Q: The target is the serine kinase from Treponema, possibly one domain of it: MILYIVGHLHILYDDVEDIKFLGIFSTKEKAKKAIQMLSKQPGFKDFPKIIDDNDIETDVIQGFYITKVVVDEIAEWKEGFTTVKWKE
The starting binder is a nanobody: QVQLVESGGGLVQAGGSLRLSCAASGISLRLLTVAWYRQDPGKQRALVARIRLTGKTNYDDSVKGRFTISRDNAKNTVHLQMNSLKPEDTAVYYCNALDRLIGVNYWGQGTQVTVSS

A model of the two together, with the target as the first chain:
Amino acid sequence: MILYIVGHLHILYDDVEDIKFLGIFSTKEKAKKAIQMLSKQPGFKDFPKIIDDNDIETDVIQGFYITKVVVDEIAEWKEGFTTVKWKE
Amino acid sequence: QVQLVESGGGLVQAGGSLRLSCAASGISLRLLTVAWYRQDPGKQRALVARIRLTGKTNYDDSVKGRFTISRDNAKNTVHLQMNSLKPEDTAVYYCNALDRLIGVNYWGQGTQVTVSS
């Protein structure tokens, strides 16, 4: 089962990336409907493009994006992790 | 299915150049922070170069002025131009892509770079 997470990238002064988590949606169409509503709001209306459906546009990076996640699947770290410790 | 595939490694003499490529399928690199890591035998992977969505780059001090990371969003690839290579640059180089919204890393299988004196 796939879910759709909506985010927004806005670039602040000094090239600081401001990434906003906007919600989780059961379908891509529901995610796009939420984006349509948000794109009318202050801030978002200045950067309203949906980037996730078009790999061709290379100059526009600020806007909405949709990423897929798989329900009930371990995404990363299946083999665990190691913490580096200093030598005494 | 997400896949990152590195290419461009090999054997080169000191002072030479290599250009590494990382091609992605199943995911768009334009939405990700992409980096090159190196791994020496028996050591953890170390950051070599990173390029963020803004195009801002960061480099390990040992490679500044010699290596250049670049992104080609139209081809869904990231490159590492490696100039003035030294024997100390010998390592396996890995492509990494980070989705900062969900905190997931994707890794390639690595490509060997060997610099002979």
Structures and binding rankings here are all computed, and no experiment has checked which way any swap really moves binding. Residue numbers simply count along each chain. The first mutant is Leu53Phe, in the binder's CDR2. Leu53 rests against the target's Leu9, and its own backbone hydrogen-bonds to the target's Glu17. What does a larger, aromatic side chain do there?

A: The mutant ranks lower in predicted binding, so the starting design remains the current lead. The model settles on no reliable placement for Phe53, so its contacts can't be read. A likely reason is size: phenylalanine is bulkier than leucine and may not fit where leucine does.

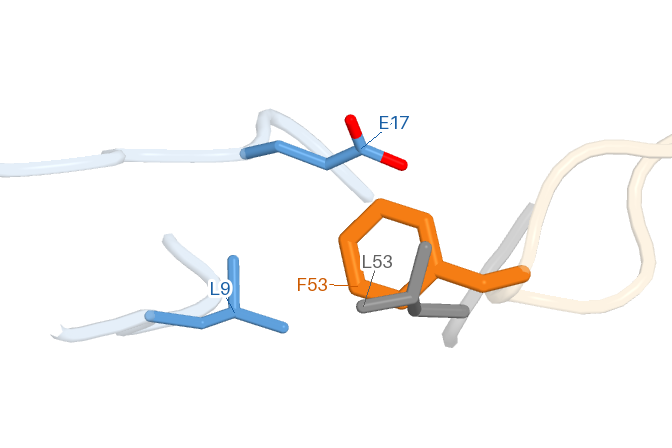
Close-up of Leu53Phe, with the old side chain in gray, the new one in orange, and the target's Leu9 and Glu17 in blue. Dashes in these pictures mark polar contacts in a single prediction; the text counts only contacts that most of the models share.

Q: Next is Arg100Leu, in CDR3. Arg100 forms a salt bridge with the target's Glu17 and lies against Ile19. Leucine is greasy and uncharged. Which matters more here, the charge or the grease?

A: The charge, it seems. This mutant also ranks lower, and the lead is unchanged. Leu100 has no dependable modelled position, but whatever its pose, leucine cannot pair with the negative charge of Glu17. That loss probably counts against it.

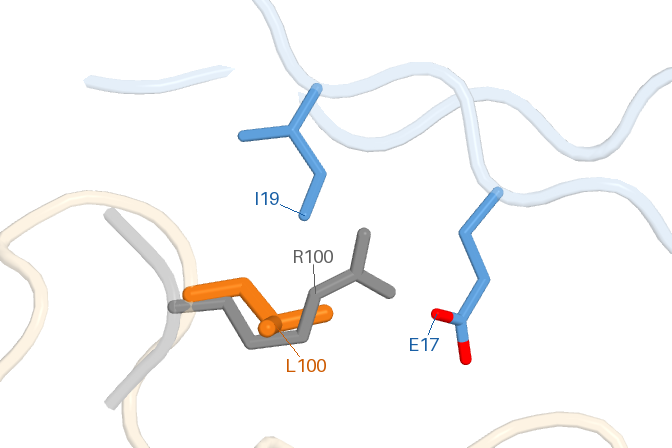
Close-up of Arg100Leu, with the target's Glu17 and Ile19.

Q: Asn105Leu sits near the end of CDR3. Asn105 touches the target's Glu76 and hydrogen-bonds to it twice over, once through its backbone and once through its side chain. What happens when the side chain becomes leucine?

A: Predicted binding ranks lower again, and the starting design still leads. The new residue's pose is too uncertain to describe. Leucine's side chain cannot hydrogen-bond, so the likely cost is the polar link to Glu76.

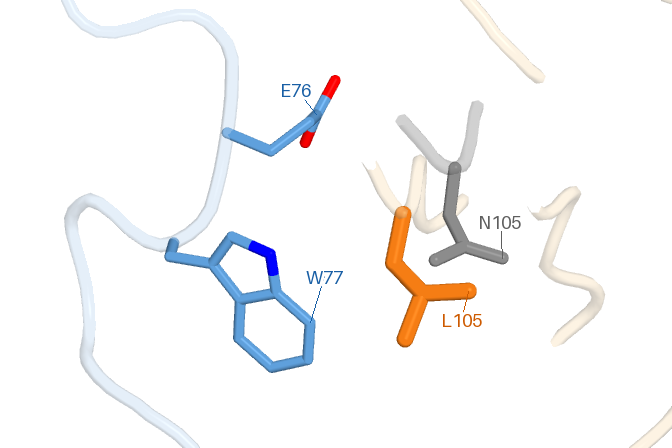
Close-up of Asn105Leu, with the target's Glu76 and Trp77.

Q: Now Leu29Phe, in CDR1. Leu29 has no steady contact with the target. Can a swap at such a position matter?

A: It can: the mutant ranks higher and becomes the current lead, so Phe29 is carried forward. Yet Phe29 has no steady target contact either. Elsewhere, the binder's Leu53 now also rests against Glu17, while Leu31 loses Ile51, Leu101 loses Ile19, and Asp99 loses its hydrogen bond to Thr67. On balance those contacts don't explain the gain.

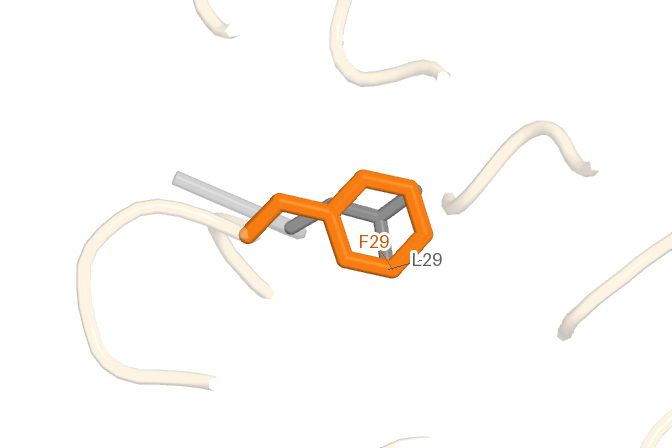
Close-up of Leu29Phe, where no target residue lies close enough to be drawn.

Q: On that lead comes a double mutant, Thr54Asn/Arg100Asn. Thr54, in CDR2, touches the target's Ile11, Asp15 and Glu17. Arg100 still has its salt bridge with Glu17 and its contact with Ile19. Both become asparagine, which is polar but neutral. How does the pair fare?

A: It ranks lower, and the Phe29 design stays in front. Neither asparagine is placed reliably. Losing the positive charge opposite Glu17 is a plausible cause, in line with Arg100Leu, but the two swaps came together, so the share due to Thr54Asn is unknown.

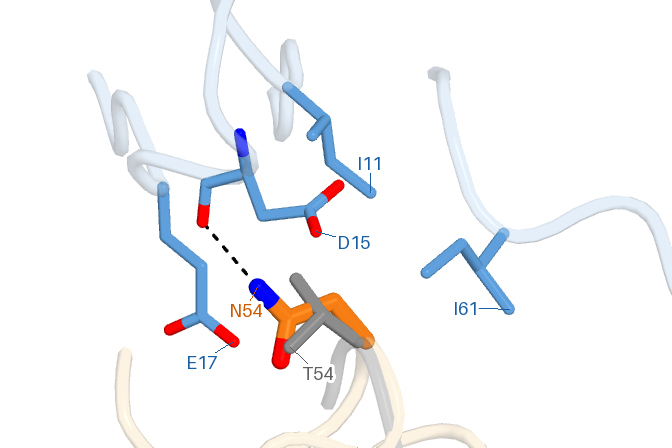
Close-up of Thr54Asn, with the target's Ile11, Asp15, Glu17 and Ile61.

Q: Another pair is Leu31Phe/Leu53Phe. Leu31, in CDR1, lies against the target's Tyr65. Leu53 touches Leu9 and Glu17, and its backbone hydrogen-bonds to Glu17. Does adding two aromatic rings help?

A: No, this mutant ranks far lower, and the lead holds. Neither ring has a trustworthy pose. Added bulk is again the simplest suspect, since Leu53Phe ranks lower by itself in the starting design. Leu31Phe has not been seen alone, so its part in the drop is open.

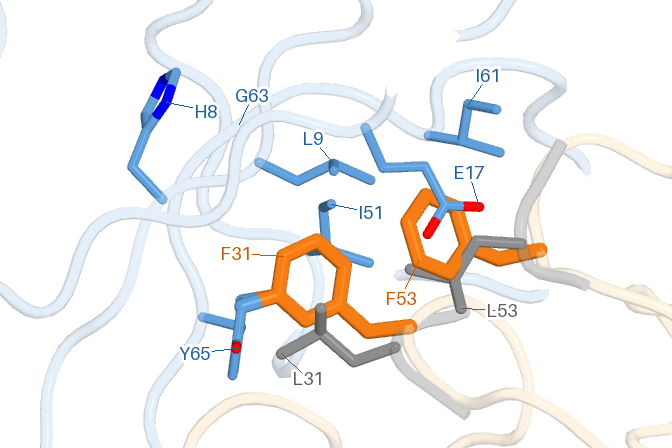
Close-up of Leu53Phe and Leu31Phe, with the target's His8, Leu9, Glu17, Ile51, Ile61, Gly63 and Tyr65.

Q: Ile27Ala trims a side chain at the start of CDR1. Ile27 makes no steady contact with the target. What does the smaller residue change?

A: The mutant ranks higher, and Ala27 joins Phe29 in the current lead. Ala27 itself only grazes the target's Asp53. The clearer changes are nearby: the binder's Ser28 now meets Tyr65, and Asn73, in the framework, meets Thr58. Perhaps the smaller side chain lets its neighbors sit closer, though that is an inference.

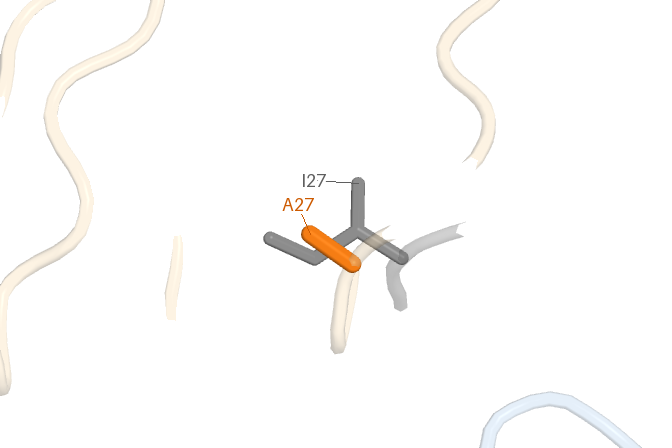
Close-up of Ile27Ala, where no target residue lies close enough to be drawn.

Q: Val104Asp puts a negative charge in CDR3. Val104 lies against the target's Ala75 and Glu76. What does aspartate do beside them?

A: The mutant ranks lower, and the lead stays as it was. Asp104 ends up close to Glu76, which carries the same charge, and the binder's Asn105 loses its side-chain hydrogen bond to Glu76. Repulsion between the two acids is the likely problem.

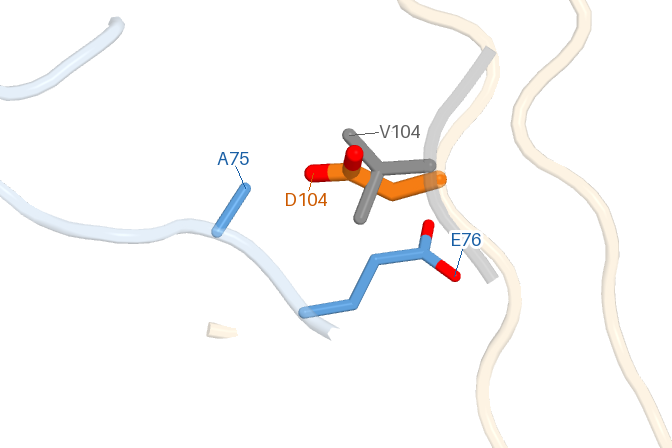
Close-up of Val104Asp, with the target's Ala75 and Glu76.

Q: Ile102Leu is a gentler swap in CDR3. Ile102 touches the target's Ile5, Thr67 and Val69. Does the shape of the greasy side chain matter?

A: Hardly, by this prediction: the mutant ranks level with the current lead, which keeps Ile102. Leu102 touches the same three target residues. The two side chains are similar in size and equally nonpolar, which probably explains the tie.

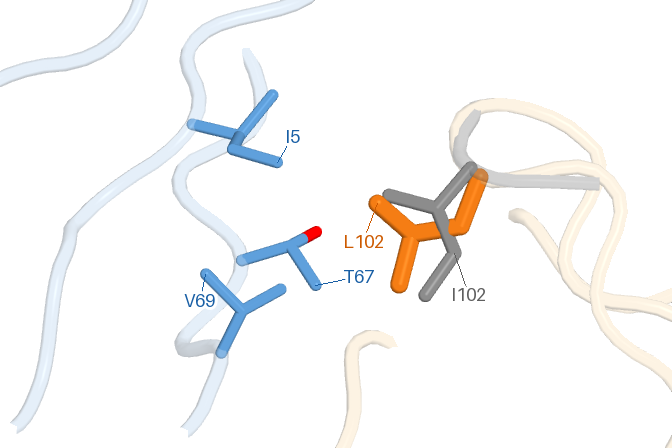
Close-up of Ile102Leu, with the target's Ile5, Thr67 and Val69.

Q: Next, Leu31Phe/Arg100Asn. Leu31 now touches the target's Leu9 and Tyr65, while Arg100 keeps its salt bridge with Glu17 and its contact with Ile19. Could a ring at 31 make up for a neutral residue at 100?

A: Not here. The pair ranks lower, and the lead is unchanged. Phe31 keeps Leu9 and Tyr65 and adds Ile19, and Asn100 still touches Ile19, but the salt bridge is gone. Arg30 also loses Tyr65, and Ile102 loses Thr67. The missing charge pairing is the likeliest cost, though the double swap can't prove it.

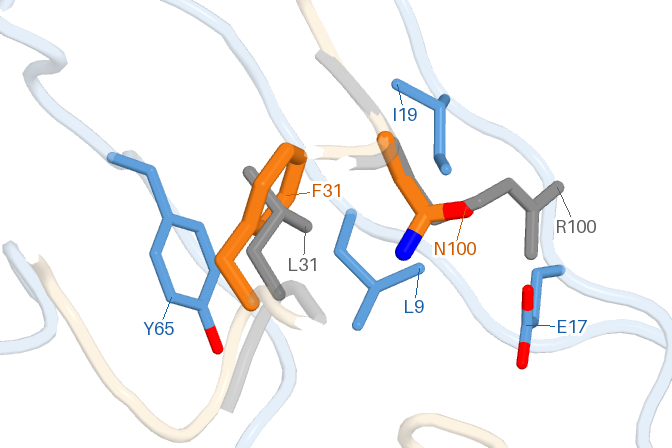
Close-up of Leu31Phe and Arg100Asn, with the target's Leu9, Glu17, Ile19 and Tyr65.

Q: Asn105His keeps a polar side chain in CDR3. Asn105 hydrogen-bonds to the target's Glu76 through both backbone and side chain. Can histidine stand in?

A: It ranks lower, so Asn105 stays in the lead. Oddly, His105 is modelled with both hydrogen bonds to Glu76 intact, so the contacts don't account for the drop. Histidine's larger ring may fit less well, but that is only a guess.

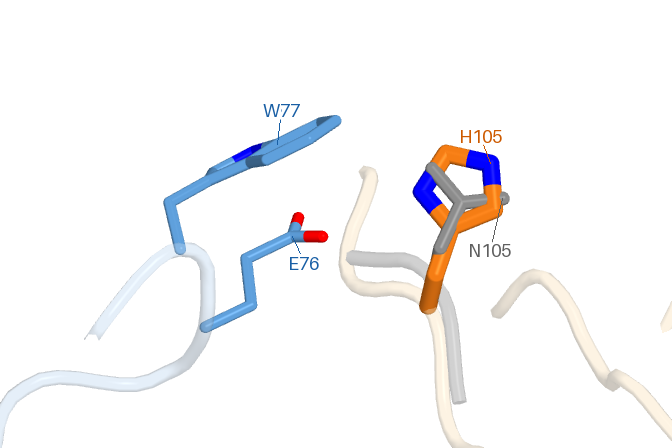
Close-up of Asn105His, with the target's Glu76 and Trp77.

Q: Arg30Tyr changes a busy CDR1 residue. Arg30 lies against the target's Ile51, Thr58, Ile61 and Tyr65, and its side chain hydrogen-bonds to the backbone of Glu57 and Val60. Can tyrosine cover that ground?

A: Apparently not: this mutant ranks far lower, and the lead stands. No dependable pose emerges for Tyr30. Tyrosine lacks arginine's positive charge and its long, flexible chain, so it is probably a poor substitute for those spread-out contacts.

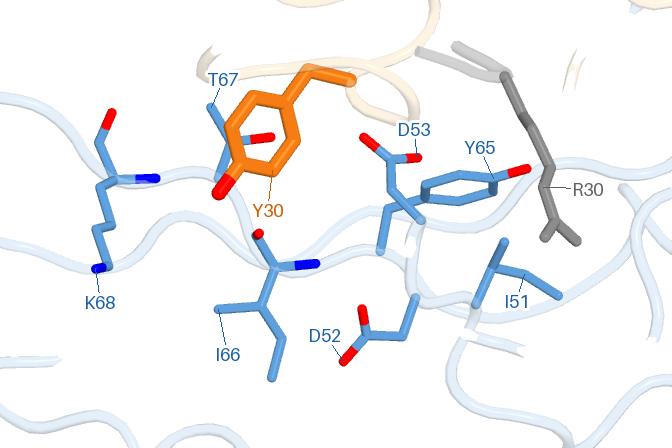
Close-up of Arg30Tyr, with the mutant laid onto the earlier design's pose and the target's Ile51, Asp52, Asp53, Tyr65, Ile66, Thr67 and Lys68.

Q: Arg100Leu returns, now on the lead with Ala27 and Phe29. Arg100 still pairs with the target's Glu17 and touches Ile19. Does the new background change the answer?

A: The answer is the same: it ranks lower, and Arg100 is kept. This time Leu100 has a readable pose and still touches Ile19. The binder's Arg52 even picks up a salt bridge with Glu17, but Leu53 loses its backbone hydrogen bond there and Arg30 loses Tyr65. Greasy contact with Ile19 seems not to replace the charge at position 100.

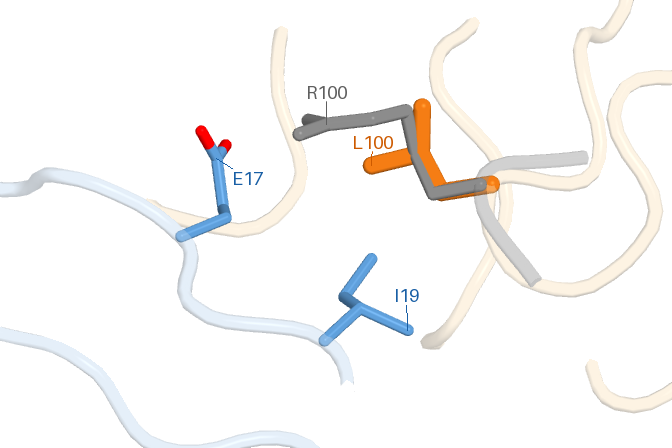
Close-up of Arg100Leu on the later lead, with the target's Glu17 and Ile19.

Q: Asp99His is also in CDR3. In the current lead, Asp99 has only a marginal contact with the target's Thr67. What does histidine bring?

A: The mutant ranks higher and becomes the current lead, now with Ala27, Phe29 and His99. His99 both hydrogen-bonds to Thr67 and rests against it. Its larger side chain, still polar, probably makes better use of that threonine than aspartate does.

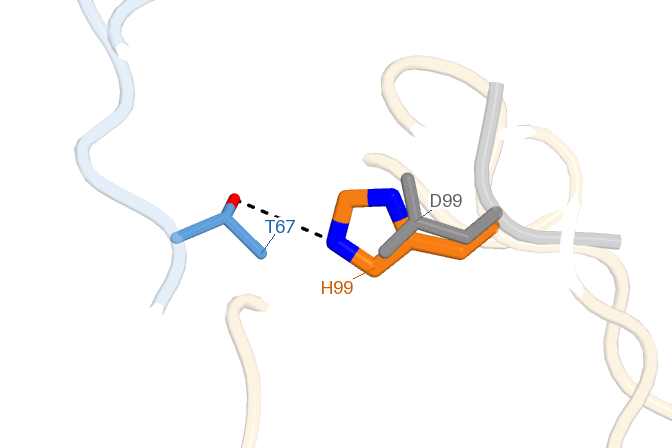
Close-up of Asp99His, with the target's Thr67.

Q: Then Leu31Ile/Gly103Asn. Leu31, in CDR1, touches the target's Leu9 and Tyr65. Gly103, in CDR3, just brushes Glu76. What do these two do together?

A: Together they rank higher, and both are carried into the current lead. Ile31 keeps Leu9 and Tyr65, and Asn103 still just brushes Glu76. The visible gain is at Arg30, whose side chain adds a salt bridge with Asp55 and a hydrogen bond to the backbone of Asp52, while giving up Tyr65. Leu101 also loses Phe21. The new charge pairing may help, but which swap brings it about is unknown.

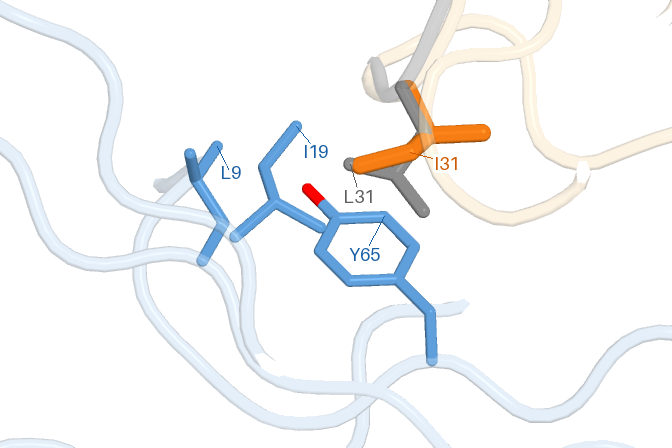
Close-up of Leu31Ile, with the target's Leu9, Ile19 and Tyr65.

Q: Phe29Lys/Ile102Asn swaps two nonpolar residues for polar ones. Phe29's backbone now hydrogen-bonds to the target's Asp53, and Ile102 lies against Thr67 and Val69. How does the lead take it?

A: Badly: the pair ranks far lower, and the lead remains. Neither new residue is placed with confidence. Asparagine is a poor match for a nonpolar neighbor like Val69, which may be part of the trouble, but the two swaps can't be separated.

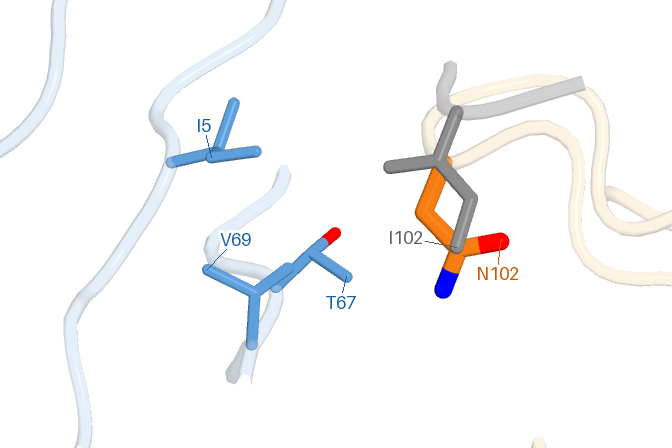
Close-up of Ile102Asn, with the target's Ile5, Thr67 and Val69.

Q: Phe29Lys/Thr54Lys adds two positive charges. Phe29 offers its backbone hydrogen bond to the target's Asp53. Thr54 touches Ile11 and Asp15, and its backbone hydrogen-bonds to Glu17. With so many acids on the target, do the lysines pay off?

A: They don't. The mutant ranks far lower, and the lead stays put. Lys29 does find contacts, touching Ile51 and Ile61 and hydrogen-bonding to the backbone of Asp55 and Thr58. Lys54 sits against Asp15, with its backbone hydrogen-bonded there. But the whole pose shifts, and Arg30 loses its salt bridge with Asp55 and its hydrogen bonds to the backbone of Asp52 and Glu57. Lys29 may be crowding Arg30 out, since both are long and positively charged.

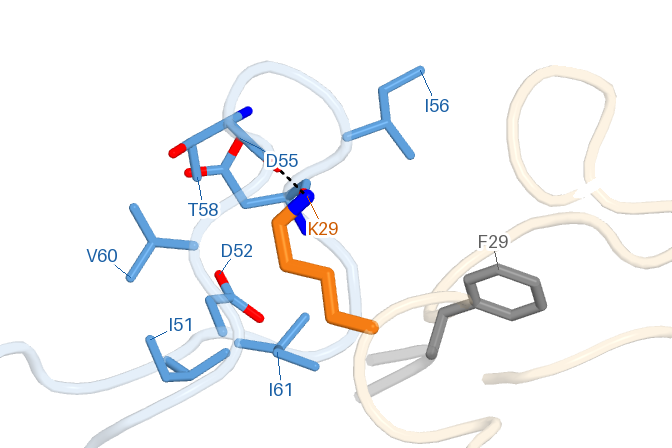
Close-up of Phe29Lys, with the target's Ile51, Asp52, Asp55, Ile56, Thr58, Val60 and Ile61.

Q: Arg30Lys keeps the positive charge in CDR1. Arg30 touches the target's Ile51, Thr58 and Ile61, hydrogen-bonds to the backbone of Asp52, Glu57 and Val60, and pairs with Asp55. Is lysine enough?

A: Nearly everything holds: the mutant ranks about level with the lead, which keeps Arg30. Lys30 loses the Asp55 salt bridge and the Asp52 hydrogen bond, but keeps the other contacts and touches Tyr65. A long, positively charged chain seems to be what counts, more than arginine itself.

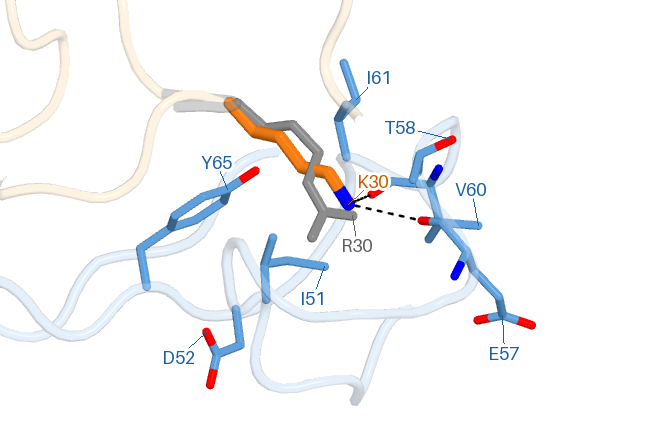
Close-up of Arg30Lys, with the target's Ile51, Asp52, Glu57, Thr58, Val60, Ile61 and Tyr65.

Q: Which design ends up best overall?

A: The one carrying Ile27Ala, Leu29Phe, Leu31Ile, Asp99His and Gly103Asn. It ranks far higher than the start in predicted binding, and its modelled interface is confident. Its sequence is: QVQLVESGGGLVQAGGSLRLSCAASGASFRILTVAWYRQDPGKQRALVARIRLTGKTNYDDSVKGRFTISRDNAKNTVHLQMNSLKPEDTAVYYCNALHRLINVNYWGQGTQVTVSS

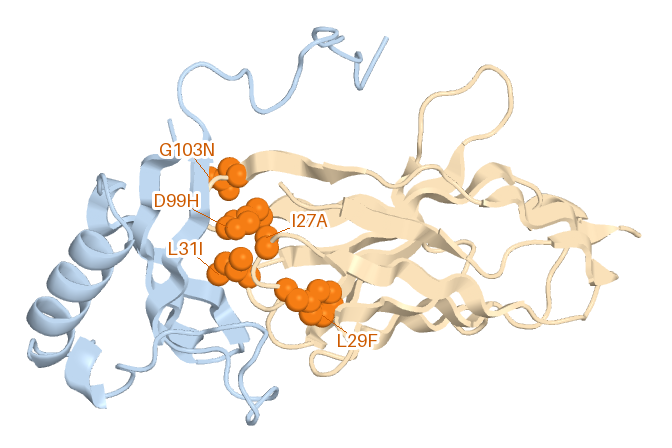
The whole final complex, with the target in pale blue, the binder in pale orange, and the side chains that differ from the start as orange spheres.

Q: So what does this target want from a binder?

A: The predictions favor matching its acids with positive charge and its nonpolar patches with modest, greasy side chains. At position 100, arginine opposite Glu17 is the clearest need, because leucine ranks lower in two backgrounds and asparagine appears only in losing pairs. At position 30, a long positive side chain suits the stretch from Ile51 to Ile61: lysine matches arginine, while tyrosine ranks far lower.

Position 53 favors leucine over phenylalanine, and position 102 accepts isoleucine or leucine. Position 31 works with leucine or isoleucine, while phenylalanine there appears only in losing pairs. At position 99, histidine is favored over aspartate beside Thr67. At position 105, asparagine is favored beside Glu76, and hydrogen bonding alone isn't enough, as histidine shows. Position 104 should stay free of negative charge so close to Glu76.

Residues with little contact of their own matter too: alanine at 27 and phenylalanine at 29 each rank higher, though the contacts explain this only partly. Lysine at 29, asparagine at 102, and asparagine or lysine at 54 all look risky, but each was tried only in a pair, so those warnings stay tentative, as does any credit to asparagine at 103.